Client: The target is a bacterial DUF6876 domain-containing protein.

Target sequence: MNDKVREITEGLQHFNGTEIFYQIPLTRTRFTDGLKYLANVAGCFWLIKDVSVIAKSLMDKSYFIAIDFKRLAEKEKTELECEAIITYSDGNDNIFESHRYSFTDFPLDKLRLYFVDNTLMLPSEY

Starting minibinder: RKVDGKLKPGMELNEEELSAFIEAQRLVAKEVEKQGLSMRKAYKNPDEVHKKYIKELLKKYGEELIEYVFQLLKLFLKSDGVYIEVN

All structures and outcomes here are a model's predictions, not laboratory measurements.

The first design puts aspartate in place of binder Leu37, which grazes target Tyr101 and Ser102, and lysine in place of Glu85, which rests against target Ile20 and Tyr22.

Consultant: It is superior by the score and becomes the template for further swaps. Asp37 only grazes target Tyr101 and Lys85 keeps Tyr22, while binder Ile22 and Val86 gain target Ser57 and Tyr22, respectively. Aspartate may suit a loosely engaged loop, but neither swap can be credited alone.

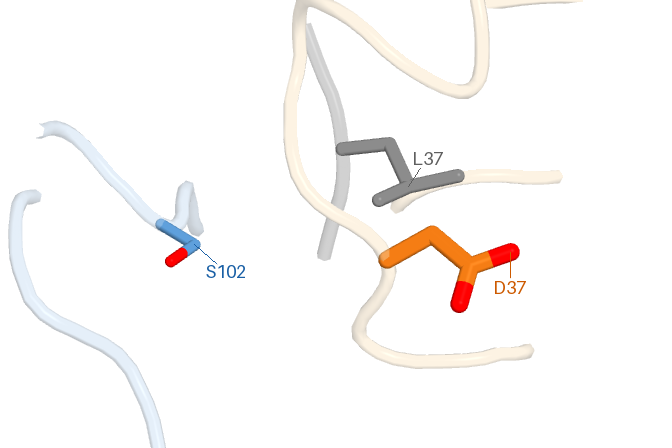
Aspartate in place of Leu37 near target Ser102, with the old side chain gray, the new one orange and target residues blue. The close-ups each come from a single predicted structure, whose polar contacts are dashed; a bond that most other predictions lack is treated as absent in the text.

Client: What about threonine in place of Asp80, which brushes target Phe45 and Lys49, with glutamate in place of Val82, which sits against target Pro25?

Consultant: This design is inferior by the score. Thr80 stays peripheral, and Glu82 hardly reaches target Pro25. A charged side chain is probably a poor partner for that nonpolar ring, though the swaps are not separated.

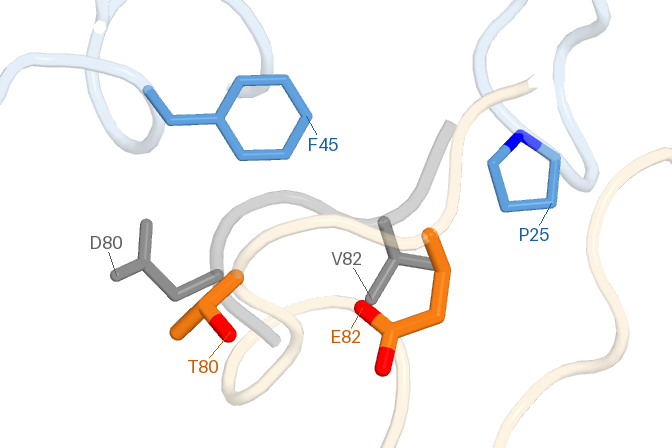
Glutamate in place of Val82 and threonine in place of Asp80, with target Pro25 and Phe45.

Client: And aspartate in place of Gly10, a loop residue skimming target Arg28?

Consultant: The score is about level, so the template stays. Despite their opposite charges, Asp10 still only skims the arginine.

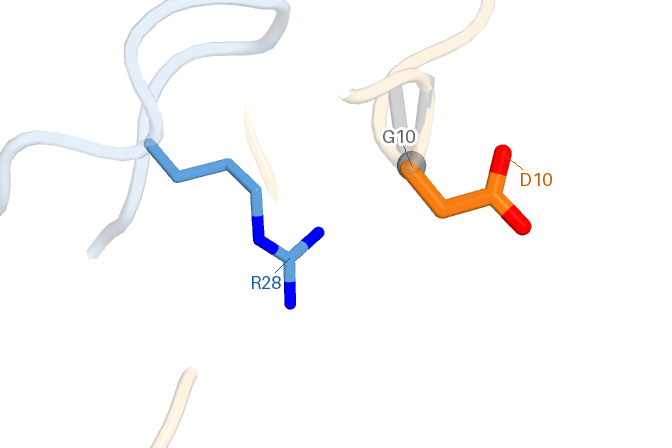
Aspartate in place of Gly10, with target Arg28.

Client: Next is serine in place of Glu12, which forms a salt bridge with target Arg28, plus tyrosine in place of Ile84, whose strand backbone pairs with target Gln23.

Consultant: By the score, that is inferior. Ser12 touches the arginine without the salt bridge, Tyr84 keeps the backbone pairing, and binder Val86 loses target Arg30. Either loss could contribute.

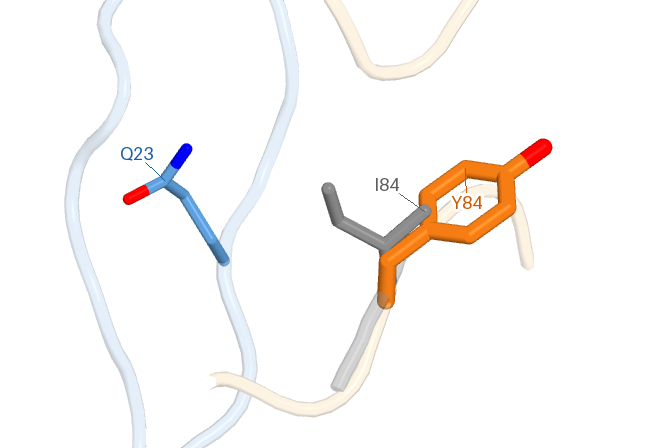
Tyrosine in place of Ile84, with target Gln23.

Client: How about tyrosine in place of Leu18, which meets target Thr27 from helix 1, and tryptophan in place of terminal Asn87, which grazes target Glu19 and Phe21?

Consultant: The pair is far inferior by the score. Tyr18 adds target Lys56, which binder Ile22 loses, and Trp87 makes a backbone hydrogen bond with target Phe21. The large rings may disturb neighboring packing despite adding contacts.

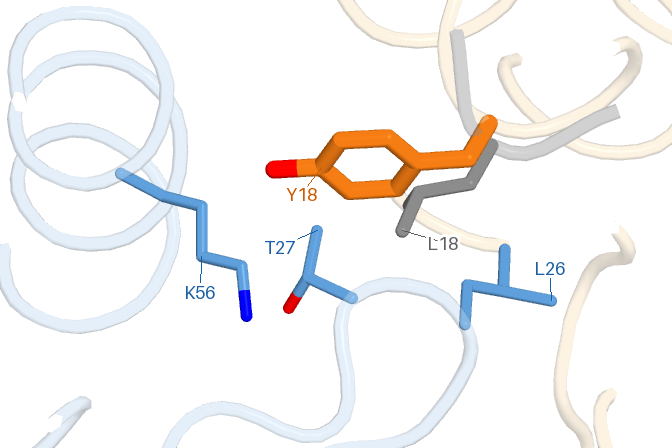
Tyrosine in place of Leu18, with target Leu26, Thr27 and Lys56.

Client: Aspartate in place of Gly10 returns beside target Arg28, now with histidine in place of Gln25, which lies against target Val53 from helix 1.

Consultant: This one is superior by the score, and both swaps enter the template. The Asp10 backbone hydrogen-bonds to target Arg28, and His25 keeps Val53. Since aspartate alone changes little, histidine seems to make the difference, alone or in combination. Its ring may fit better, though its packing partner is unchanged.

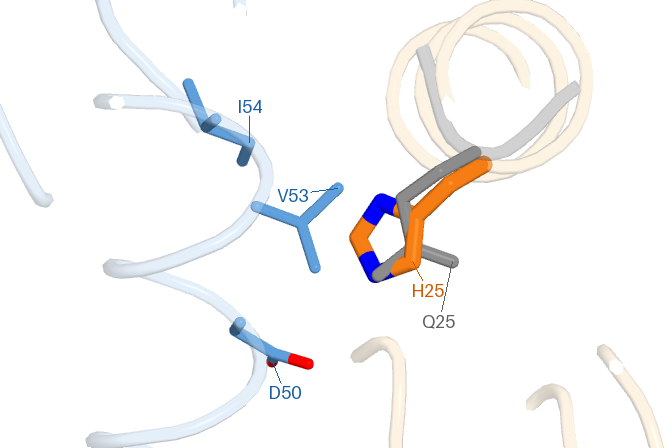
Histidine in place of Gln25, with target Asp50, Val53 and Ile54.

Client: What does tyrosine do in place of Met39, which touches target Asp50 from helix 2?

Consultant: It roughly ties the template and is not kept. Tyr39 hydrogen-bonds to target Asp50 and reaches Tyr101. The new bond may only repay the cost of taking polar groups out of water.

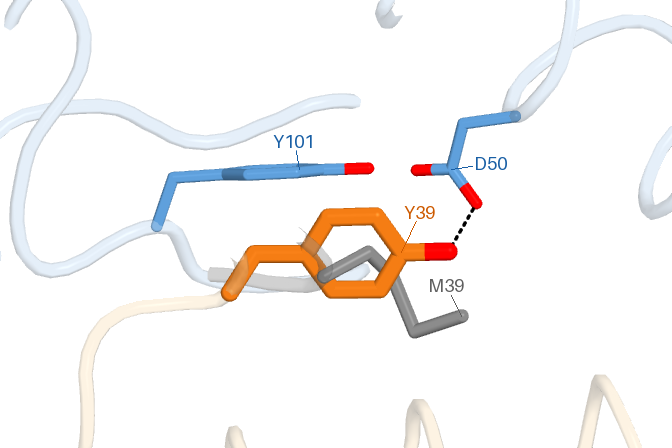
Tyrosine in place of Met39, with target Asp50 and Tyr101.

Client: Consider glutamate in place of Leu13, a loop residue against target Leu26, and threonine in place of Glu33, which meets target His99 and Arg100 from helix 1.

Consultant: The result is far inferior by the score. Glu13 has no lasting contact, and binder Met11 loses its backbone bond to target Leu26. Thr33 shifts to target Arg100 and Tyr101. Putting charge into a hydrophobic cluster plausibly hurts, but so might threonine, which helices disfavor.

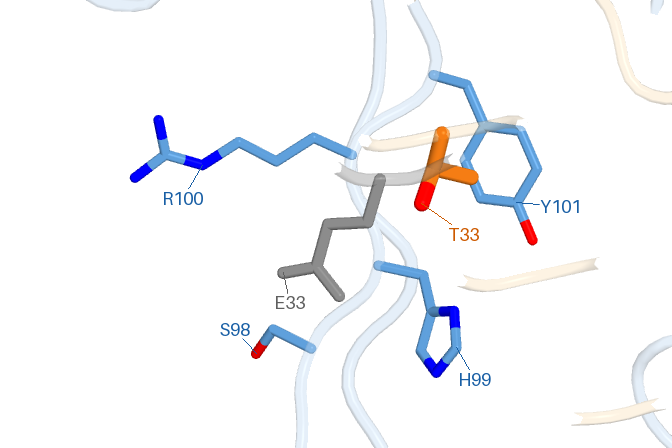
Threonine in place of Glu33, with target Ser98, His99, Arg100 and Tyr101.

Client: And lysine in place of Asp10, whose backbone bonds to target Arg28, with asparagine in place of Glu33, against target His99 and Arg100?

Consultant: By the score, this too is far inferior. Lys10 loses hold of the target, and binder Leu7 leaves target Leu26. Asn33 keeps target His99 and bonds to the Arg100 backbone. The arginine may repel lysine, although losing Glu33 is common to both of these setbacks.

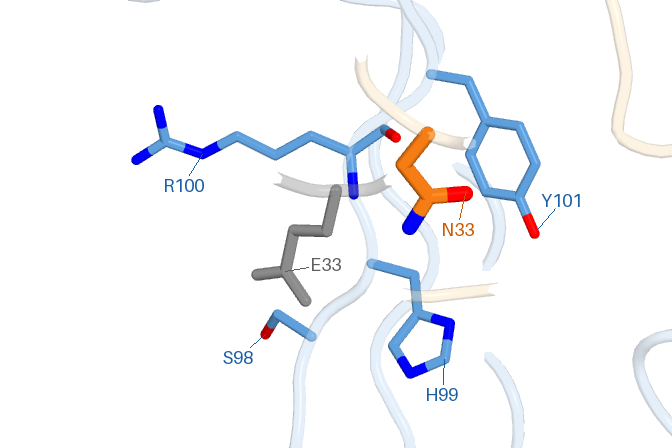
Asparagine in place of Glu33, with target Ser98, His99, Arg100 and Tyr101.

Client: What happens with proline in place of Ile22, which leans on target Lys56 and Ser57 from helix 1?

Consultant: It is far inferior by the score. The binder cannot be placed reliably, so its contacts are unknown. Proline lacks the backbone hydrogen a helix needs and probably distorts this one.

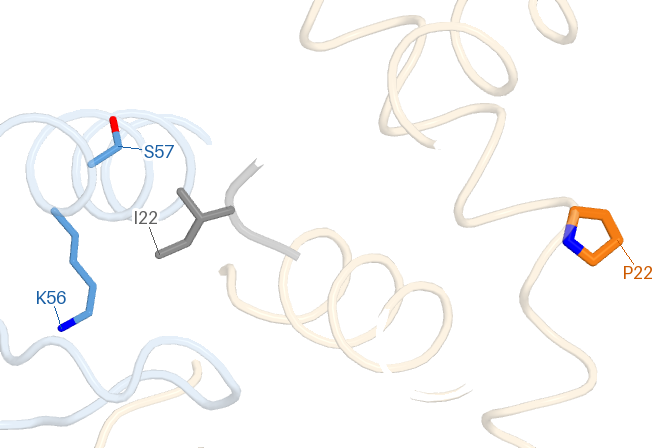
Proline in place of Ile22, overlaid on the template's pose, with target Lys56 and Ser57.

Client: How does tyrosine in place of Leu18, against target Thr27, fare alone?

Consultant: It comes out inferior by the score. Tyr18 again reaches target Lys56, while binder Ile22 loses Lys56 and Ser57. Both designs carrying this ring suggest it is too bulky here.

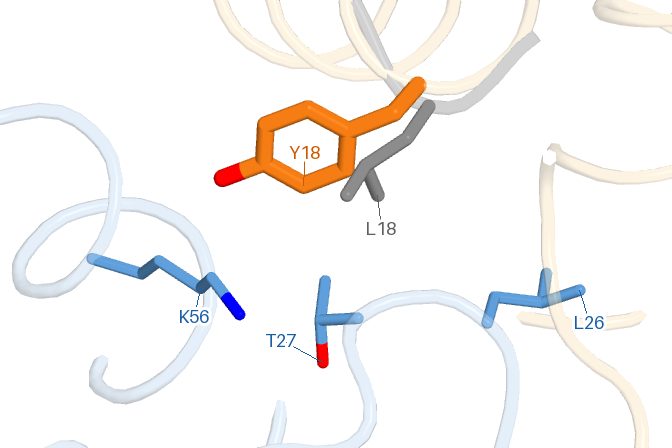
Tyrosine in place of Leu18, with target Leu26, Thr27 and Lys56.

Client: Now take glutamine in place of Met11, which touches target Leu26 and pairs with its backbone, and leucine in place of Ile84, backbone-paired with target Gln23.

Consultant: The score hardly moves, and the template stands. All those contacts persist, probably because backbone bonds depend little on these side chains.

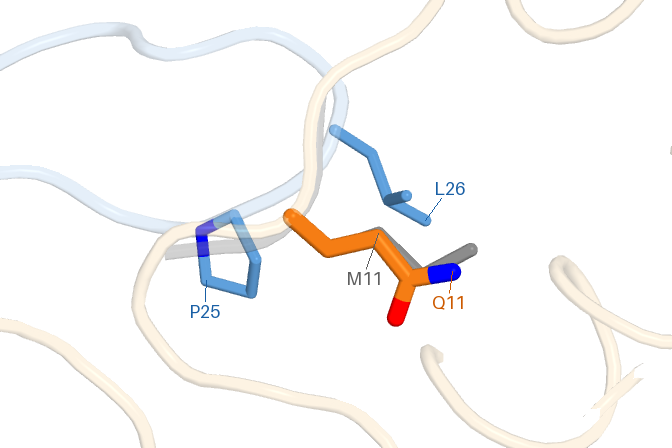
Glutamine in place of Met11, with target Pro25 and Leu26.

Client: And serine in place of Gln35, which ends helix 1 without a consistent target contact?

Consultant: That is essentially a tie, so it is not adopted. Ser35 is equally detached, which likely explains the indifference.

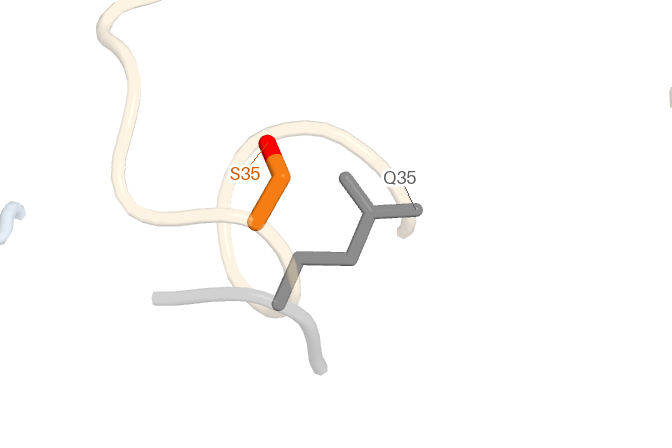
Serine in place of Gln35, with no target residue close enough to draw.

Client: What about tryptophan in place of Leu77 in helix 4, and glutamine in place of Ser79 just beyond? Both backbones hydrogen-bond to target Lys49, as does the serine side chain.

Consultant: The design scores on a par with the template, which stays. Trp77 trades its bond for packing against target Trp46, Lys49 and Asp50, while Gln79 keeps only the backbone bond. Gains and losses may cancel.

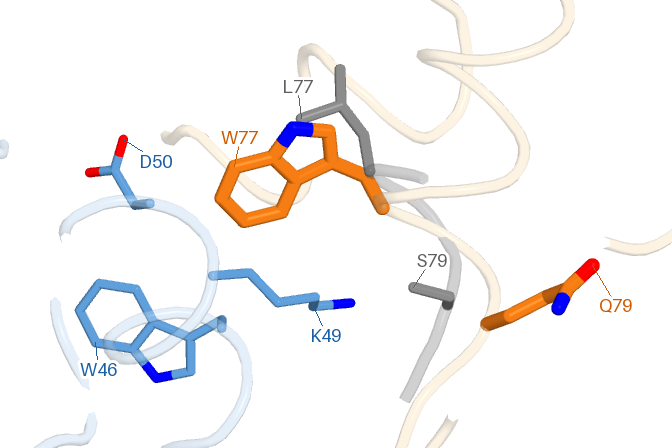
Tryptophan in place of Leu77 and glutamine in place of Ser79, with target Trp46, Lys49 and Asp50.

Client: Next comes isoleucine in place of Ala29, which grazes target His99 from helix 1, with valine in place of Ile84, backbone-paired with target Gln23.

Consultant: The score is much the same, and neither swap is kept. Ile29 reaches target Asp50, Ile54 and His99, and Val84 preserves the pairing. The contacts do not explain why the extra packing earns nothing.

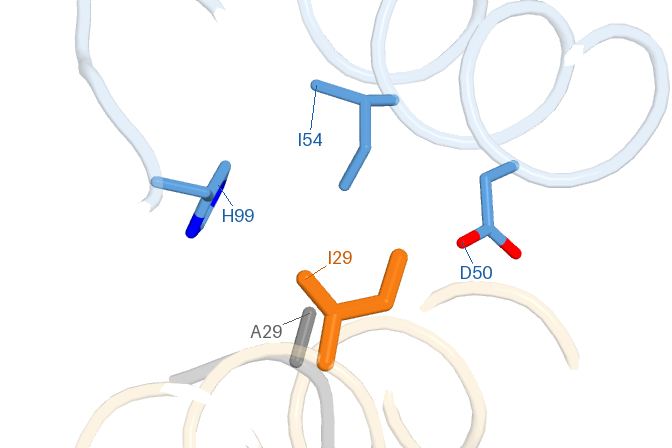
Isoleucine in place of Ala29, with target Asp50, Ile54 and His99.

Client: In helix 1, what about methionine in place of binder Phe21, which covers target Leu26 and Thr27, and leucine in place of His25, against target Val53?

Consultant: Together they are inferior by the score. Met21 scarcely reaches target Leu26, while Leu25 keeps Val53. Losing either the aromatic cover or histidine's polar ring could be responsible.

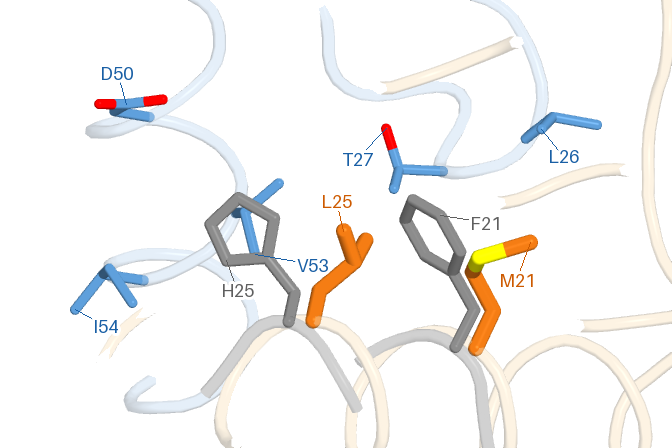
Leucine in place of His25 and methionine in place of Phe21, with target Leu26, Thr27, Asp50, Val53 and Ile54.

Client: And lysine in place of Ser38, a loop residue brushing target Ser102 and Phe103?

Consultant: It scores about evenly, leaving the template unchanged. Lys38 lies against target Phe103, perhaps too exposed a contact to matter.

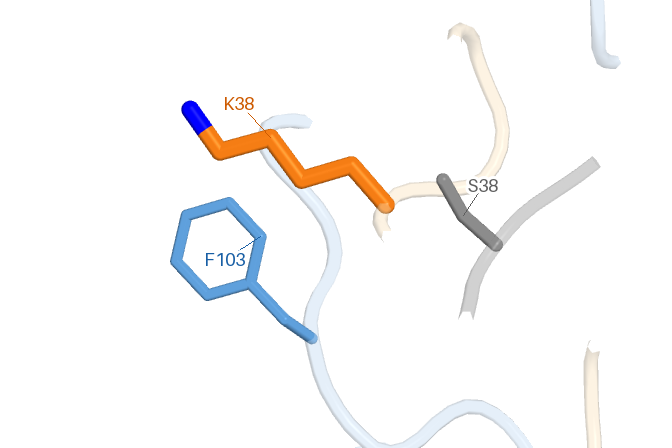
Lysine in place of Ser38 near target Phe103, with the old binder overlaid on the new pose.

Client: How about tyrosine in place of binder Phe21, over target Leu26 and Thr27, and glutamine in place of Phe76? That helix 4 residue touches target Ile24, Leu26, Lys49 and Val53.

Consultant: The score is nearly unchanged, and the template holds. Tyr21 keeps the ring's contacts. Gln76 gives up the nonpolar partners but retains target Lys49 and hydrogen-bonds to the Pro25 backbone, which may compensate.

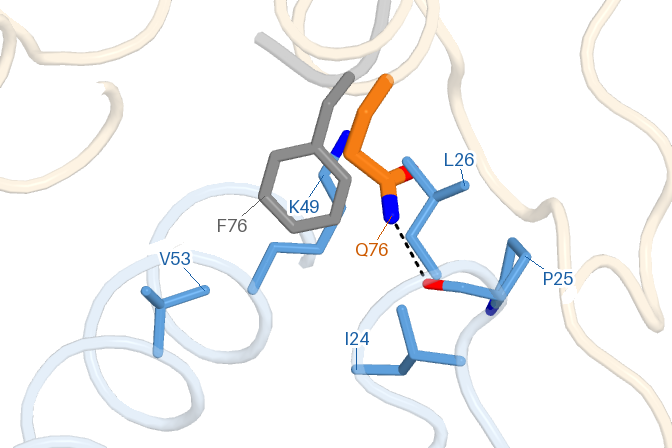
Glutamine in place of Phe76, with target Ile24, Pro25, Leu26, Lys49 and Val53.

Client: What about serine in place of Gly62, a loop residue with no lasting target contact?

Consultant: It is superior by the score and joins the template. Ser62 also stays off the target. Elsewhere, binder His25 gains target Asp50 and binder Tyr43 gains target Trp46 and Lys49, while binder Ile22 and Glu33 lose contacts. The effect seems indirect, perhaps a stiffer loop shifting the helices.

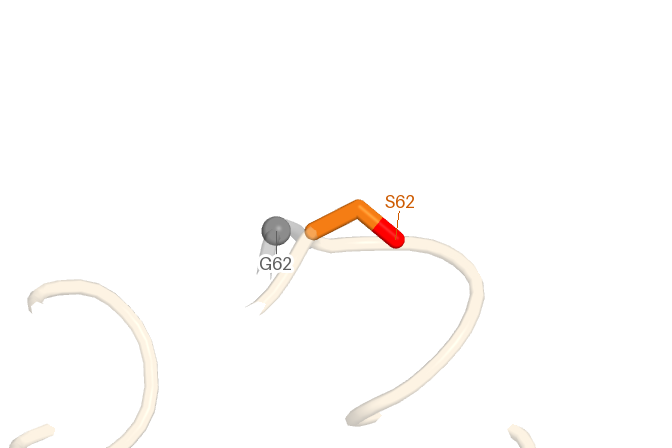
Serine in place of Gly62, with no target residue close enough to draw.

Client: Which design is best overall?

Consultant: This last template, which is far superior to the start by the score and has a confidently predicted interface. It carries Asp10, His25, Asp37, Ser62 and Lys85.

Final sequence: RKVDGKLKPDMELNEEELSAFIEAHRLVAKEVEKQGDSMRKAYKNPDEVHKKYIKELLKKYSEELIEYVFQLLKLFLKSDGVYIKVN

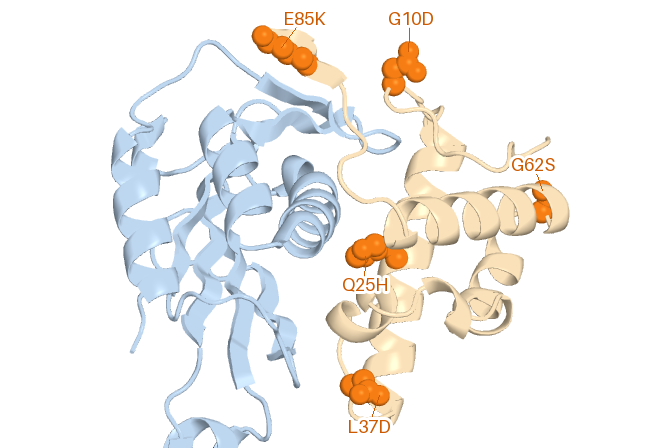
The final complex, with the target pale blue, the binder pale orange and side chains that differ from the start as orange spheres.

Client: So what does this target want from a binder?

Consultant: The predictions favor hydrophobic cover around target Leu26, supplied by binder Leu7, Leu13, Leu72 and an aromatic ring at 21. Phe76 joins in, though glutamine is tolerated there alongside Tyr21. Binder backbones at 76, 77 and 79 hold target Lys49. Those at 84 and 86 pair with target Gln23 and Phe21, with isoleucine, leucine or valine acceptable at 84, and binder Tyr83 packs alongside.

Around target Asp50, the best model places binder His25, Met39 and Tyr43. Binder Arg26 and Arg40 form salt bridges with target Glu97 and Asp105, and serine is preferred to glycine at 62, off the interface.

The predictions disfavor proline at binder position 22 and tyrosine at 18. Less certainly, since these swaps come in pairs, they favor keeping Glu12 and Glu33 and avoiding lysine at 10 or glutamate at 13 and 82. Extra contacts alone do not reliably improve predicted binding.